Minibinder mutations against a tubulin/FtsZ GTPase domain

A site built on β-strands poses two chemical problems at once: its backbone needs hydrogen-bond partners, and its side chains need neighbors of matching character. On this target, a Tubulin/FtsZ GTPase domain-containing protein, that meant covering valines and isoleucines while accommodating charged residues nearby. All structures and binding effects described here came from computation, with nothing measured.

Target sequence: MREIVHIQAGQCGNQIGAKFWEVISDEHGIDPTGTYHGDSDLQLDRISVYYNEATGGKYVPRAILVDLEPGTMDSVRSGPFGQIFRPDNFVF

Starting minibinder, 91 residues: SREIYRMRAPGIRMLMVLEPGGFAITIDLDYDTEKQRRKIRRALRKFVRDLKRAKTMDEIANAGVNFAQDVGKVKLGTDEPVPVEIEYEEQ

Folding the sequences together gives this model.
């Protein structure tokens, strides 16, 4: 069984992580709401490596976002994929 | 400057990028058993606790290396340290 463990922290770490999840989501057909819109069984087979499936058929990144500085989490949430993260992803 | 930590071993790859303003770590694992997964989740909780306590970038780096070692030892079934390569980059 294959899965990733991904942790990002601080302003720089969360900028690196934001780009990582944009690229991974594009490659797997996942939009910023966590909805799969792809057309490939290969994408579907690989989604569980990077994402947990939540209620409503939504895919949530296997990520832990650590807040080391004020304002970092607000910056993450306002980014292009910022809404894909759930409250359980964040550590204050 | 930027520090890059890499671990490669059968069934595990890790990349950690550490900068003065933060870090990101990704560990790609092929779990053999649910027991391994549970041990790795325990190591992850310890890592998060260590990050909350850390006051310096050296402490953060040490926490990241210790987490990677915990994961590597669980996956490889050994108490021996797993090699981690460190590269320093100017930014």
């Amino acid at each position: 069984m294959r899965e990733i463990v991904h942790i990002q922290a601080g302003q720089c770490g969360n900028q690196i992580g934001a780009k990582f999840w944009e690229v991974i989501s594009d490659e797997h057909g996942i939009d910023p709401t966590g909805t799969y819109h792809g057309d490939s069984d290969l994408q579907l087979d690989r989604i569980s490596v990077y994402y947990n499936e939540a209620t409503g058929g939504k895919y949530v990144p296997r990520a832990i976002l650590v807040d080391l500085e004020p304002g970092t989490m607000d910056s993450v949430r306002s980014g292009p994929f910022g809404q894909i993260f759930r409250p359980d992803n964040f550590v204050f | 400057s930027r520090e890059i930590y890499r671990m490669r071993a059968p069934g595990i790859r890790m990349l950690m990028v550490l900068e003065p303003g933060g870090f990101a770590i990704t560990i790609d694992l092929d779990y053999d058993t649910e027991k391994q997964r549970r041990k790795i989740r325990r190591a992850l909780r310890k890592f998060v606790r260590d990050l909350k306590r850390a006051k310096t970038m050296d402490e953060i780096a040490n926490a990241g290396v210790n987490f990677a070692q915990d994961v590597g030892k669980v996956k490889l079934g050994t108490d021996e340290p797993v090699p981690v390569e460190i590269e320093y980059e100017e930014q």

In the starting model, the binder's third strand paired with the target's first, from binder F23 opposite target A9 to binder Y31 opposite target M1. The binder's first helix covered target V5, I7, I64 and V91. In each round a script mutated the parent, meaning the best design so far, and the variant was compared with that parent. Residues belong to the binder unless marked as the target's.

Round 1 combined R13→D and V48→Y, and the predicted interaction with the target benefited greatly. Position 13, on the second strand, made no lasting target contact as either arginine or aspartate. On the first helix, V48 had rested against target V91, whereas the larger tyrosine reached target I7 and I64. I27 and L51 also closed on target I7, while G21 lost its backbone hydrogen bonds to target Q11 and C12. This round alone could not divide the credit, and both mutations were carried forward.

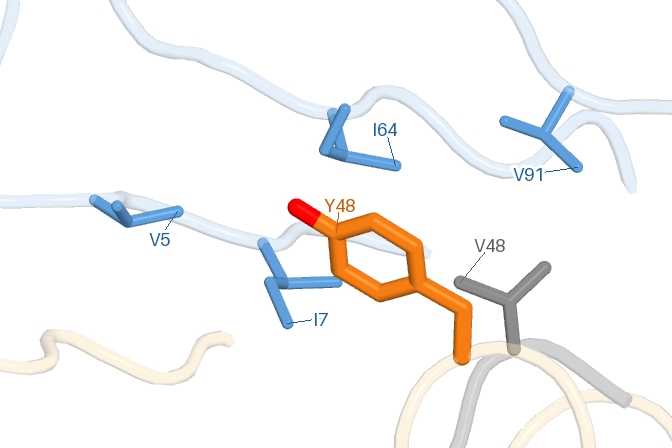
V48→Y beside target V5, I7, I64 and V91, with the old side chain in gray, the new one in orange and target residues in blue. The close-ups each come from a single predicted structure, whose polar contacts are dashed; the text counts only contacts that most of the models share.

Round 2, with I25→Q and Y31→I, was flagged for a possible large loss of affinity. Both sat on the third strand, where glutamine kept the backbone hydrogen bond to target I7. Y31 had lain against target M1 and E3 and hydrogen-bonded to that glutamate, but isoleucine retained only the backbone bond to target M1. Losing the ring and hydroxyl was a plausible cost, though the polar Q25 may have contributed.

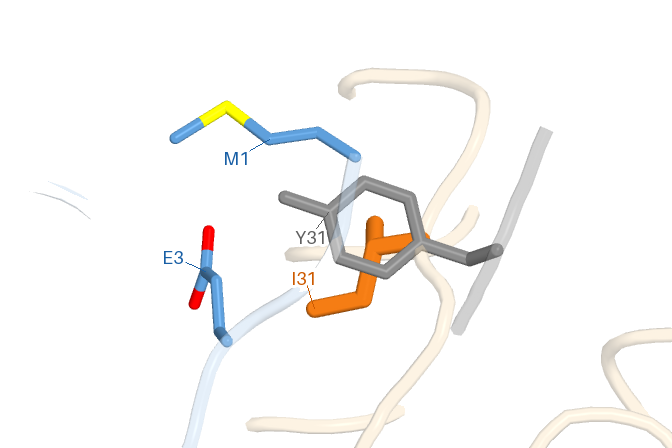
Y31→I with target M1 and E3.

With F23→I and Y31→I in round 3, the binder was expected to bind far less avidly. Isoleucine at 23 preserved the backbone bond and packing with target A9. Isoleucine at 31 again gave up the side-chain contacts with target M1 and E3, and E19 slipped off target C12. The shared mutation cast suspicion on Y31→I without isolating it.

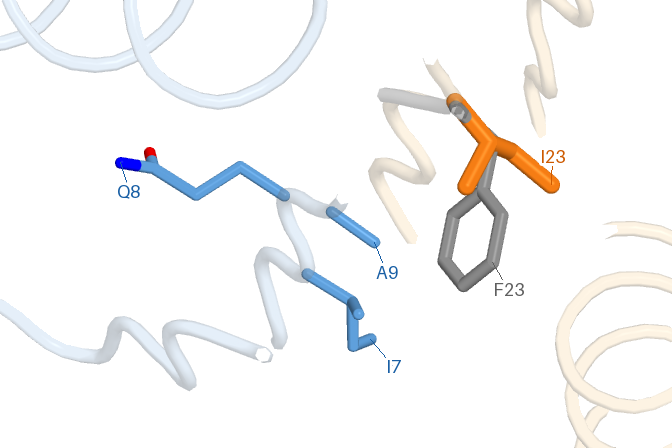
F23→I with target I7, Q8 and A9.

For R2→H in round 4, the computed binding verdict was strongly unfavorable. The binder's R2, on its first strand, had only grazed target I16, and histidine made no steady contact. Elsewhere, Y48 shifted from target I7 to target V91, and K52 lost a hydrogen bond to the backbone of target F92. The contacts at position 2 itself did not explain so large an effect.

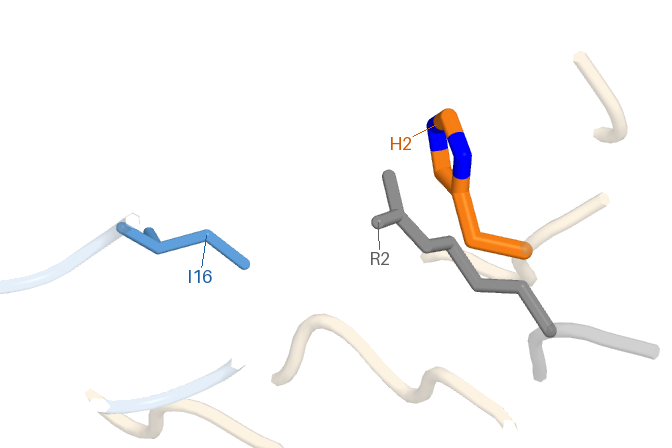
Binder R2→H with target I16.

For the F23→P and T26→V variant of round 5, predicted affinity declined sharply. Proline kept the packing and a backbone bond with target A9, and valine lay against target H6 as threonine had. However, E19 left target C12 and A24 left target I16. Proline lacks an amide hydrogen and fits strands poorly, so it may have distorted this end of the third strand, but its effect was not separated from the valine's.

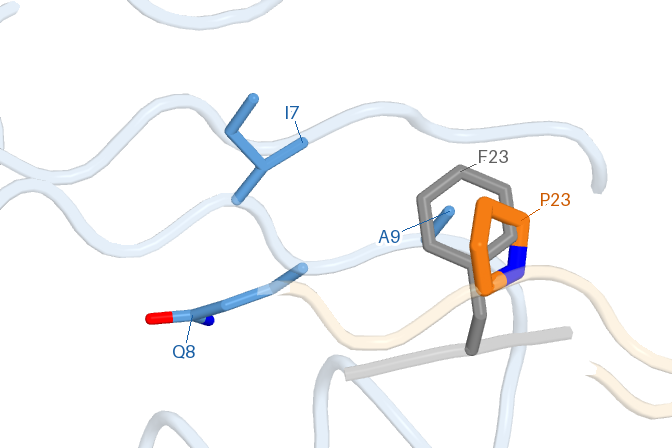
F23→P with target I7, Q8 and A9.

Round 6 introduced I27→Q and D30→Y, and the modelled interaction was essentially unaffected. On the third strand, Q27 held the backbone bond to target V5 but lost the isoleucine's packing against target V5 and I7. D30 had scarcely reached target M1, whereas tyrosine packed against target R2 and hydrogen-bonded to it. A loss and a gain may have cancelled, or neither mattered much. The parent was retained.

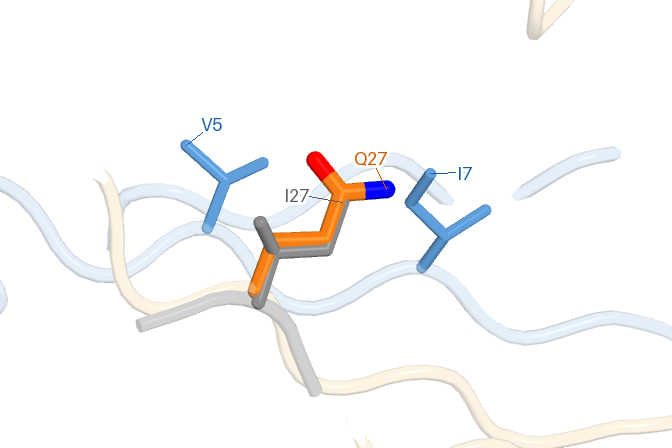
I27→Q with target V5 and I7.

In round 7, E19→V drew a flag for a possible steep drop in affinity. The glutamate, on the second strand, had leaned on target C12, and the shorter valine met target I16 instead. A24 lost its own contact with target I16, and I27 came away from target I7. The branched, nonpolar side chain may have changed how the binder sat against the target's helix.

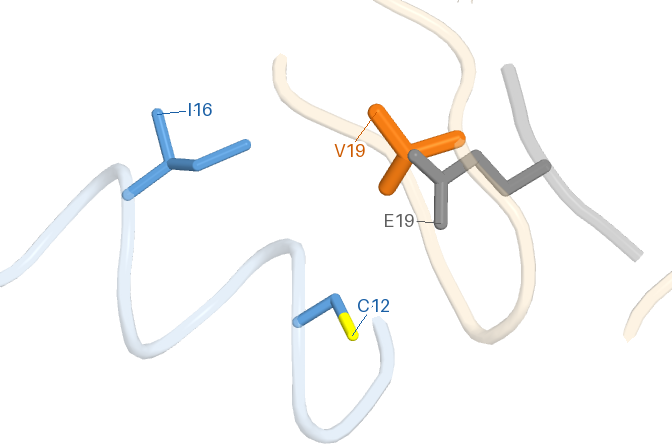
E19→V with target C12 and I16.

With Y31→H in round 8, the binder was predicted to hold the target much less avidly. Histidine only brushed target M1, losing the backbone bond there along with the packing and hydrogen bond to target E3. R37 also stopped packing against that glutamate. As a single mutation, this showed that position 31 mattered in its own right, probably because tyrosine's long ring and hydroxyl fastened the end of the paired strand in a way that neither histidine nor isoleucine could.

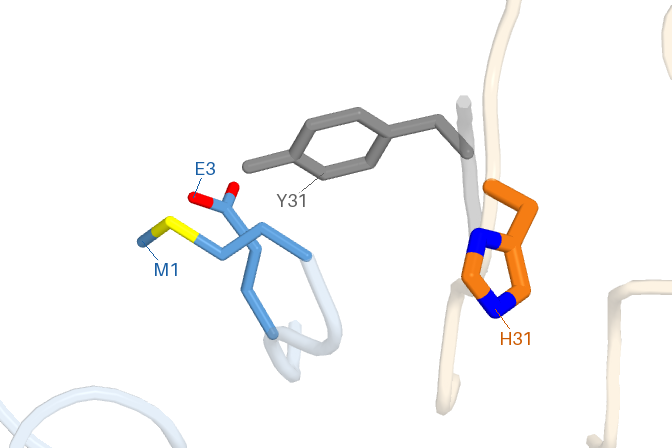
Y31→H with target M1 and E3.

On Y48→V in round 9, the predicted binding verdict was favorable, and the variant became the parent. Tyrosine had contacted target I7 and I64, while the restored valine lay against target I64 and V91. L44 gained contact with target I64, K52 with target V91 and V17 with target I16, suggesting that the smaller residue let its neighbors settle in. The reversion left R13→D as the only change from the start, so the gain in round 1 could now be assigned to it. Direct contacts did not explain that gain, although the charge reversal might have acted on the binder's fold or through longer-range electrostatics.

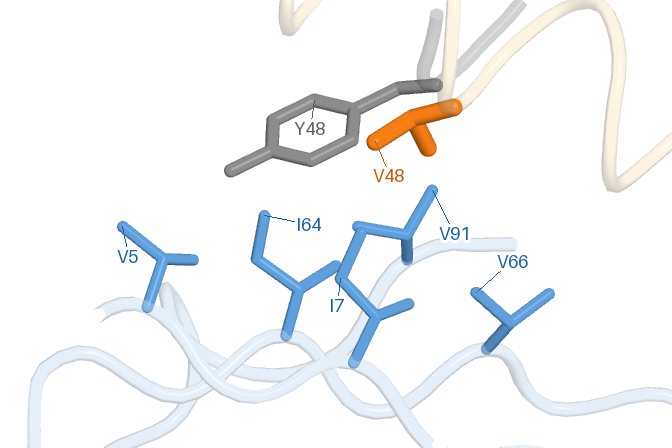
Y48→V with target V5, I7, I64, V66 and V91.

For the G21→T variant of round 10, computed affinity held steady. In the loop before the third strand, glycine had made only glancing contact with target A9, G10 and Q11. Threonine formed a backbone hydrogen bond with target Q11, which perhaps did little more than replace a bond to water. The mutation was not kept.

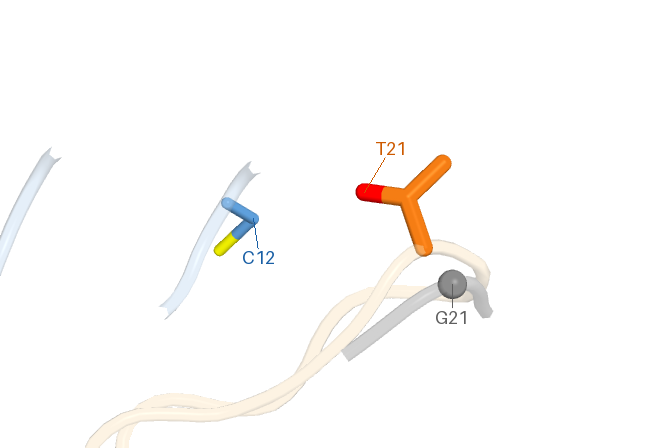
G21→T with target C12.

Round 11 paired R2→Y with L51→W, and the predicted interaction suffered badly. Tyrosine at binder position 2 lost the arginine's faint contact with target I16. On the first helix, tryptophan kept the leucine's contact with target I7 and added target V66, but V48 lost target I64, V17 lost target I16 and T26 lost target F20. Crowding by the indole was possible, yet replacing the binder's R2 had been costly by itself in round 4, so tryptophan could not be singled out.

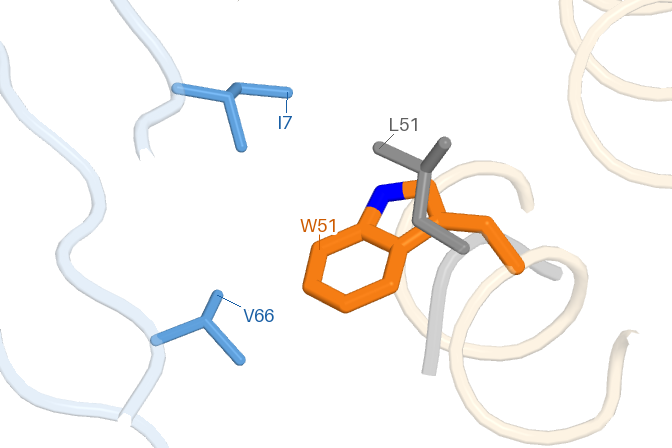
L51→W with target I7 and V66.

Round 12, with E19→N and L29→M, was marked as probably making no difference to affinity. Asparagine stayed against target C12 as glutamate had. Methionine, on the third strand, kept the backbone bond to target E3 and added packing against target V5, while V17 left target I16. Set beside round 7, this suggested that position 19 could do without its charge if a polar side chain still met target C12. Neither mutation was carried forward.

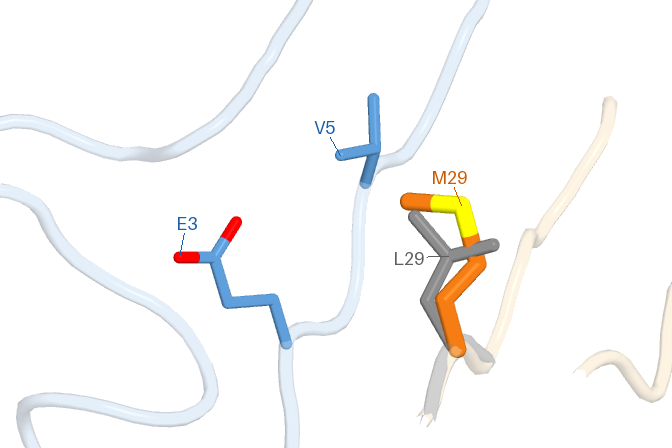
L29→M with target E3 and V5.

With L29→I in round 13, the binder was expected to bind much as before, and the parent stayed. Leucine and isoleucine made the same backbone bond to target E3. The position appeared to work mainly through its main chain, which would also account for its tolerance of methionine.

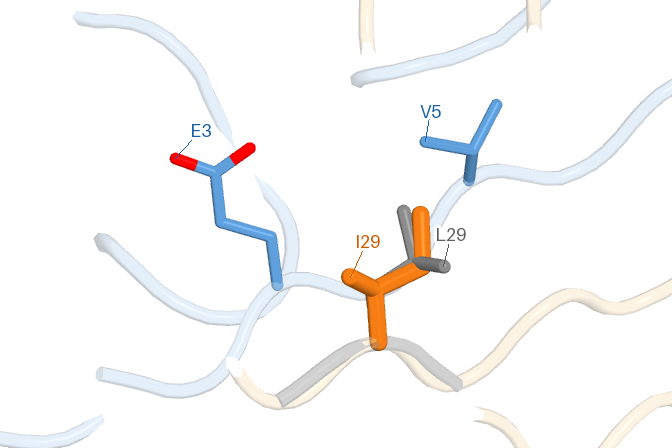
L29→I with target E3 and V5.

For R37→F in round 14, the modelled binding verdict was neutral. From the first helix, arginine had packed against target E3 and formed a salt bridge with it, but had also sat near the positive charge of target R62. Phenylalanine hardly reached target E3. Relief of the repulsion may have offset the lost bridge, and the parent kept its arginine.

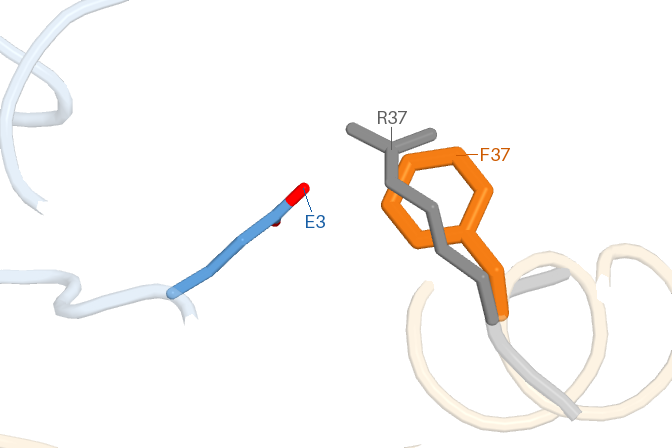
R37→F with target E3.

For the I27→M and R37→K variant of round 15, predicted affinity stayed about level. Methionine reproduced the isoleucine's backbone bond to target V5 and its packing against target V5 and I7. Lysine kept the salt bridge to target E3 without the arginine's packing, and R41 also paired with that glutamate, while L44 lost target V5. Both mutations preserved the side chain's general chemistry, a likely reason that little changed. Neither was adopted.

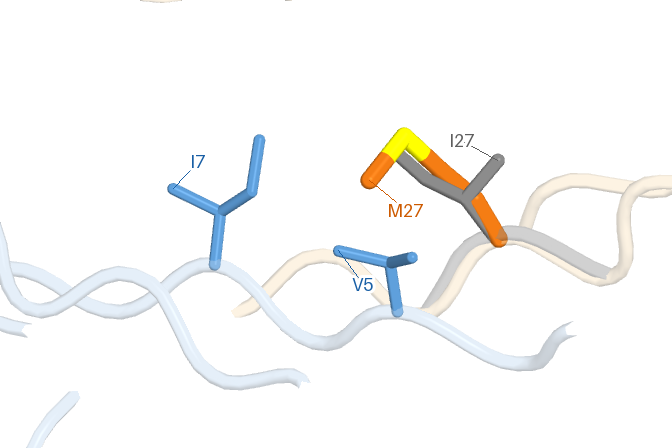
I27→M with target V5 and I7.

Round 16 made D28→Q, and the computed interaction was largely unaffected. On the third strand, aspartate had formed a salt bridge with target R2 and touched target I4. Glutamine hydrogen-bonded to that arginine and packed against both residues, so a neutral polar group seemed an adequate substitute. The parent was unchanged.

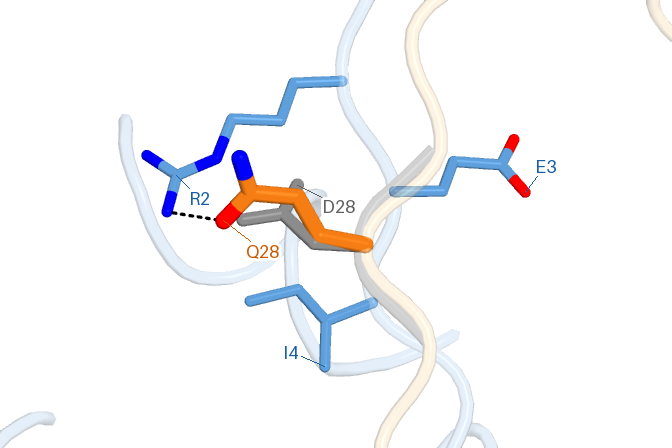
D28→Q with target R2, E3 and I4.

In round 17, D28→E was noted as likely to leave affinity about where it was. Glutamate kept both the salt bridge to target R2 and the contact with target I4, the flexible arginine presumably accommodating the extra methylene. The mutation was not retained.

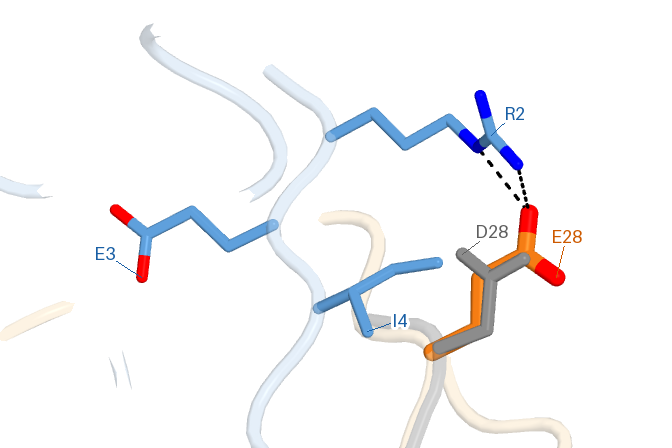
D28→E with target R2, E3 and I4.

The best design overall came from round 9. It differed from the start only by R13→D and was predicted to bind far better, with a confidently modelled interface.

Final sequence: SREIYRMRAPGIDMLMVLEPGGFAITIDLDYDTEKQRRKIRRALRKFVRDLKRAKTMDEIANAGVNFAQDVGKVKLGTDEPVPVEIEYEEQ

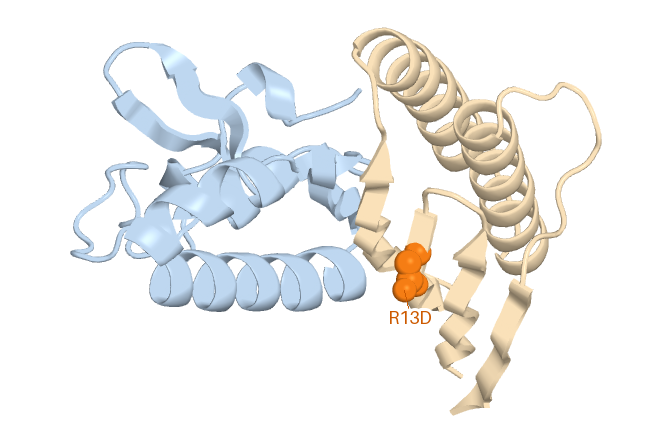
The final complex, with the target in pale blue, the binder in pale orange and the side chain changed by R13→D as orange spheres.

The predictions favored a binder whose third strand paired through the backbone at positions 23, 25, 27, 29 and 31 with target A9, I7, V5, E3 and M1. They favored tyrosine at 31 against target M1 and E3, and a polar residue at 19 beside target C12. Nonpolar L44, F47, V48 and L51 covered target V5, I7, I64 and V91, with compact valine preferred to tyrosine at 48. Aspartate at 13 and arginine at 2 were also preferred, for reasons their contacts did not reveal. Position 28 accepted an acid or an amide facing target R2, and positions 21, 27, 29, 30 and 37 tolerated the replacements tried without gain.

The predictions argued against histidine at 2 or 31 and valine at 19. Isoleucine at 23 or 31, proline at 23, glutamine at 25, valine at 26, tyrosine at 2 and tryptophan at 51 also warranted caution, although each appeared only alongside another mutation.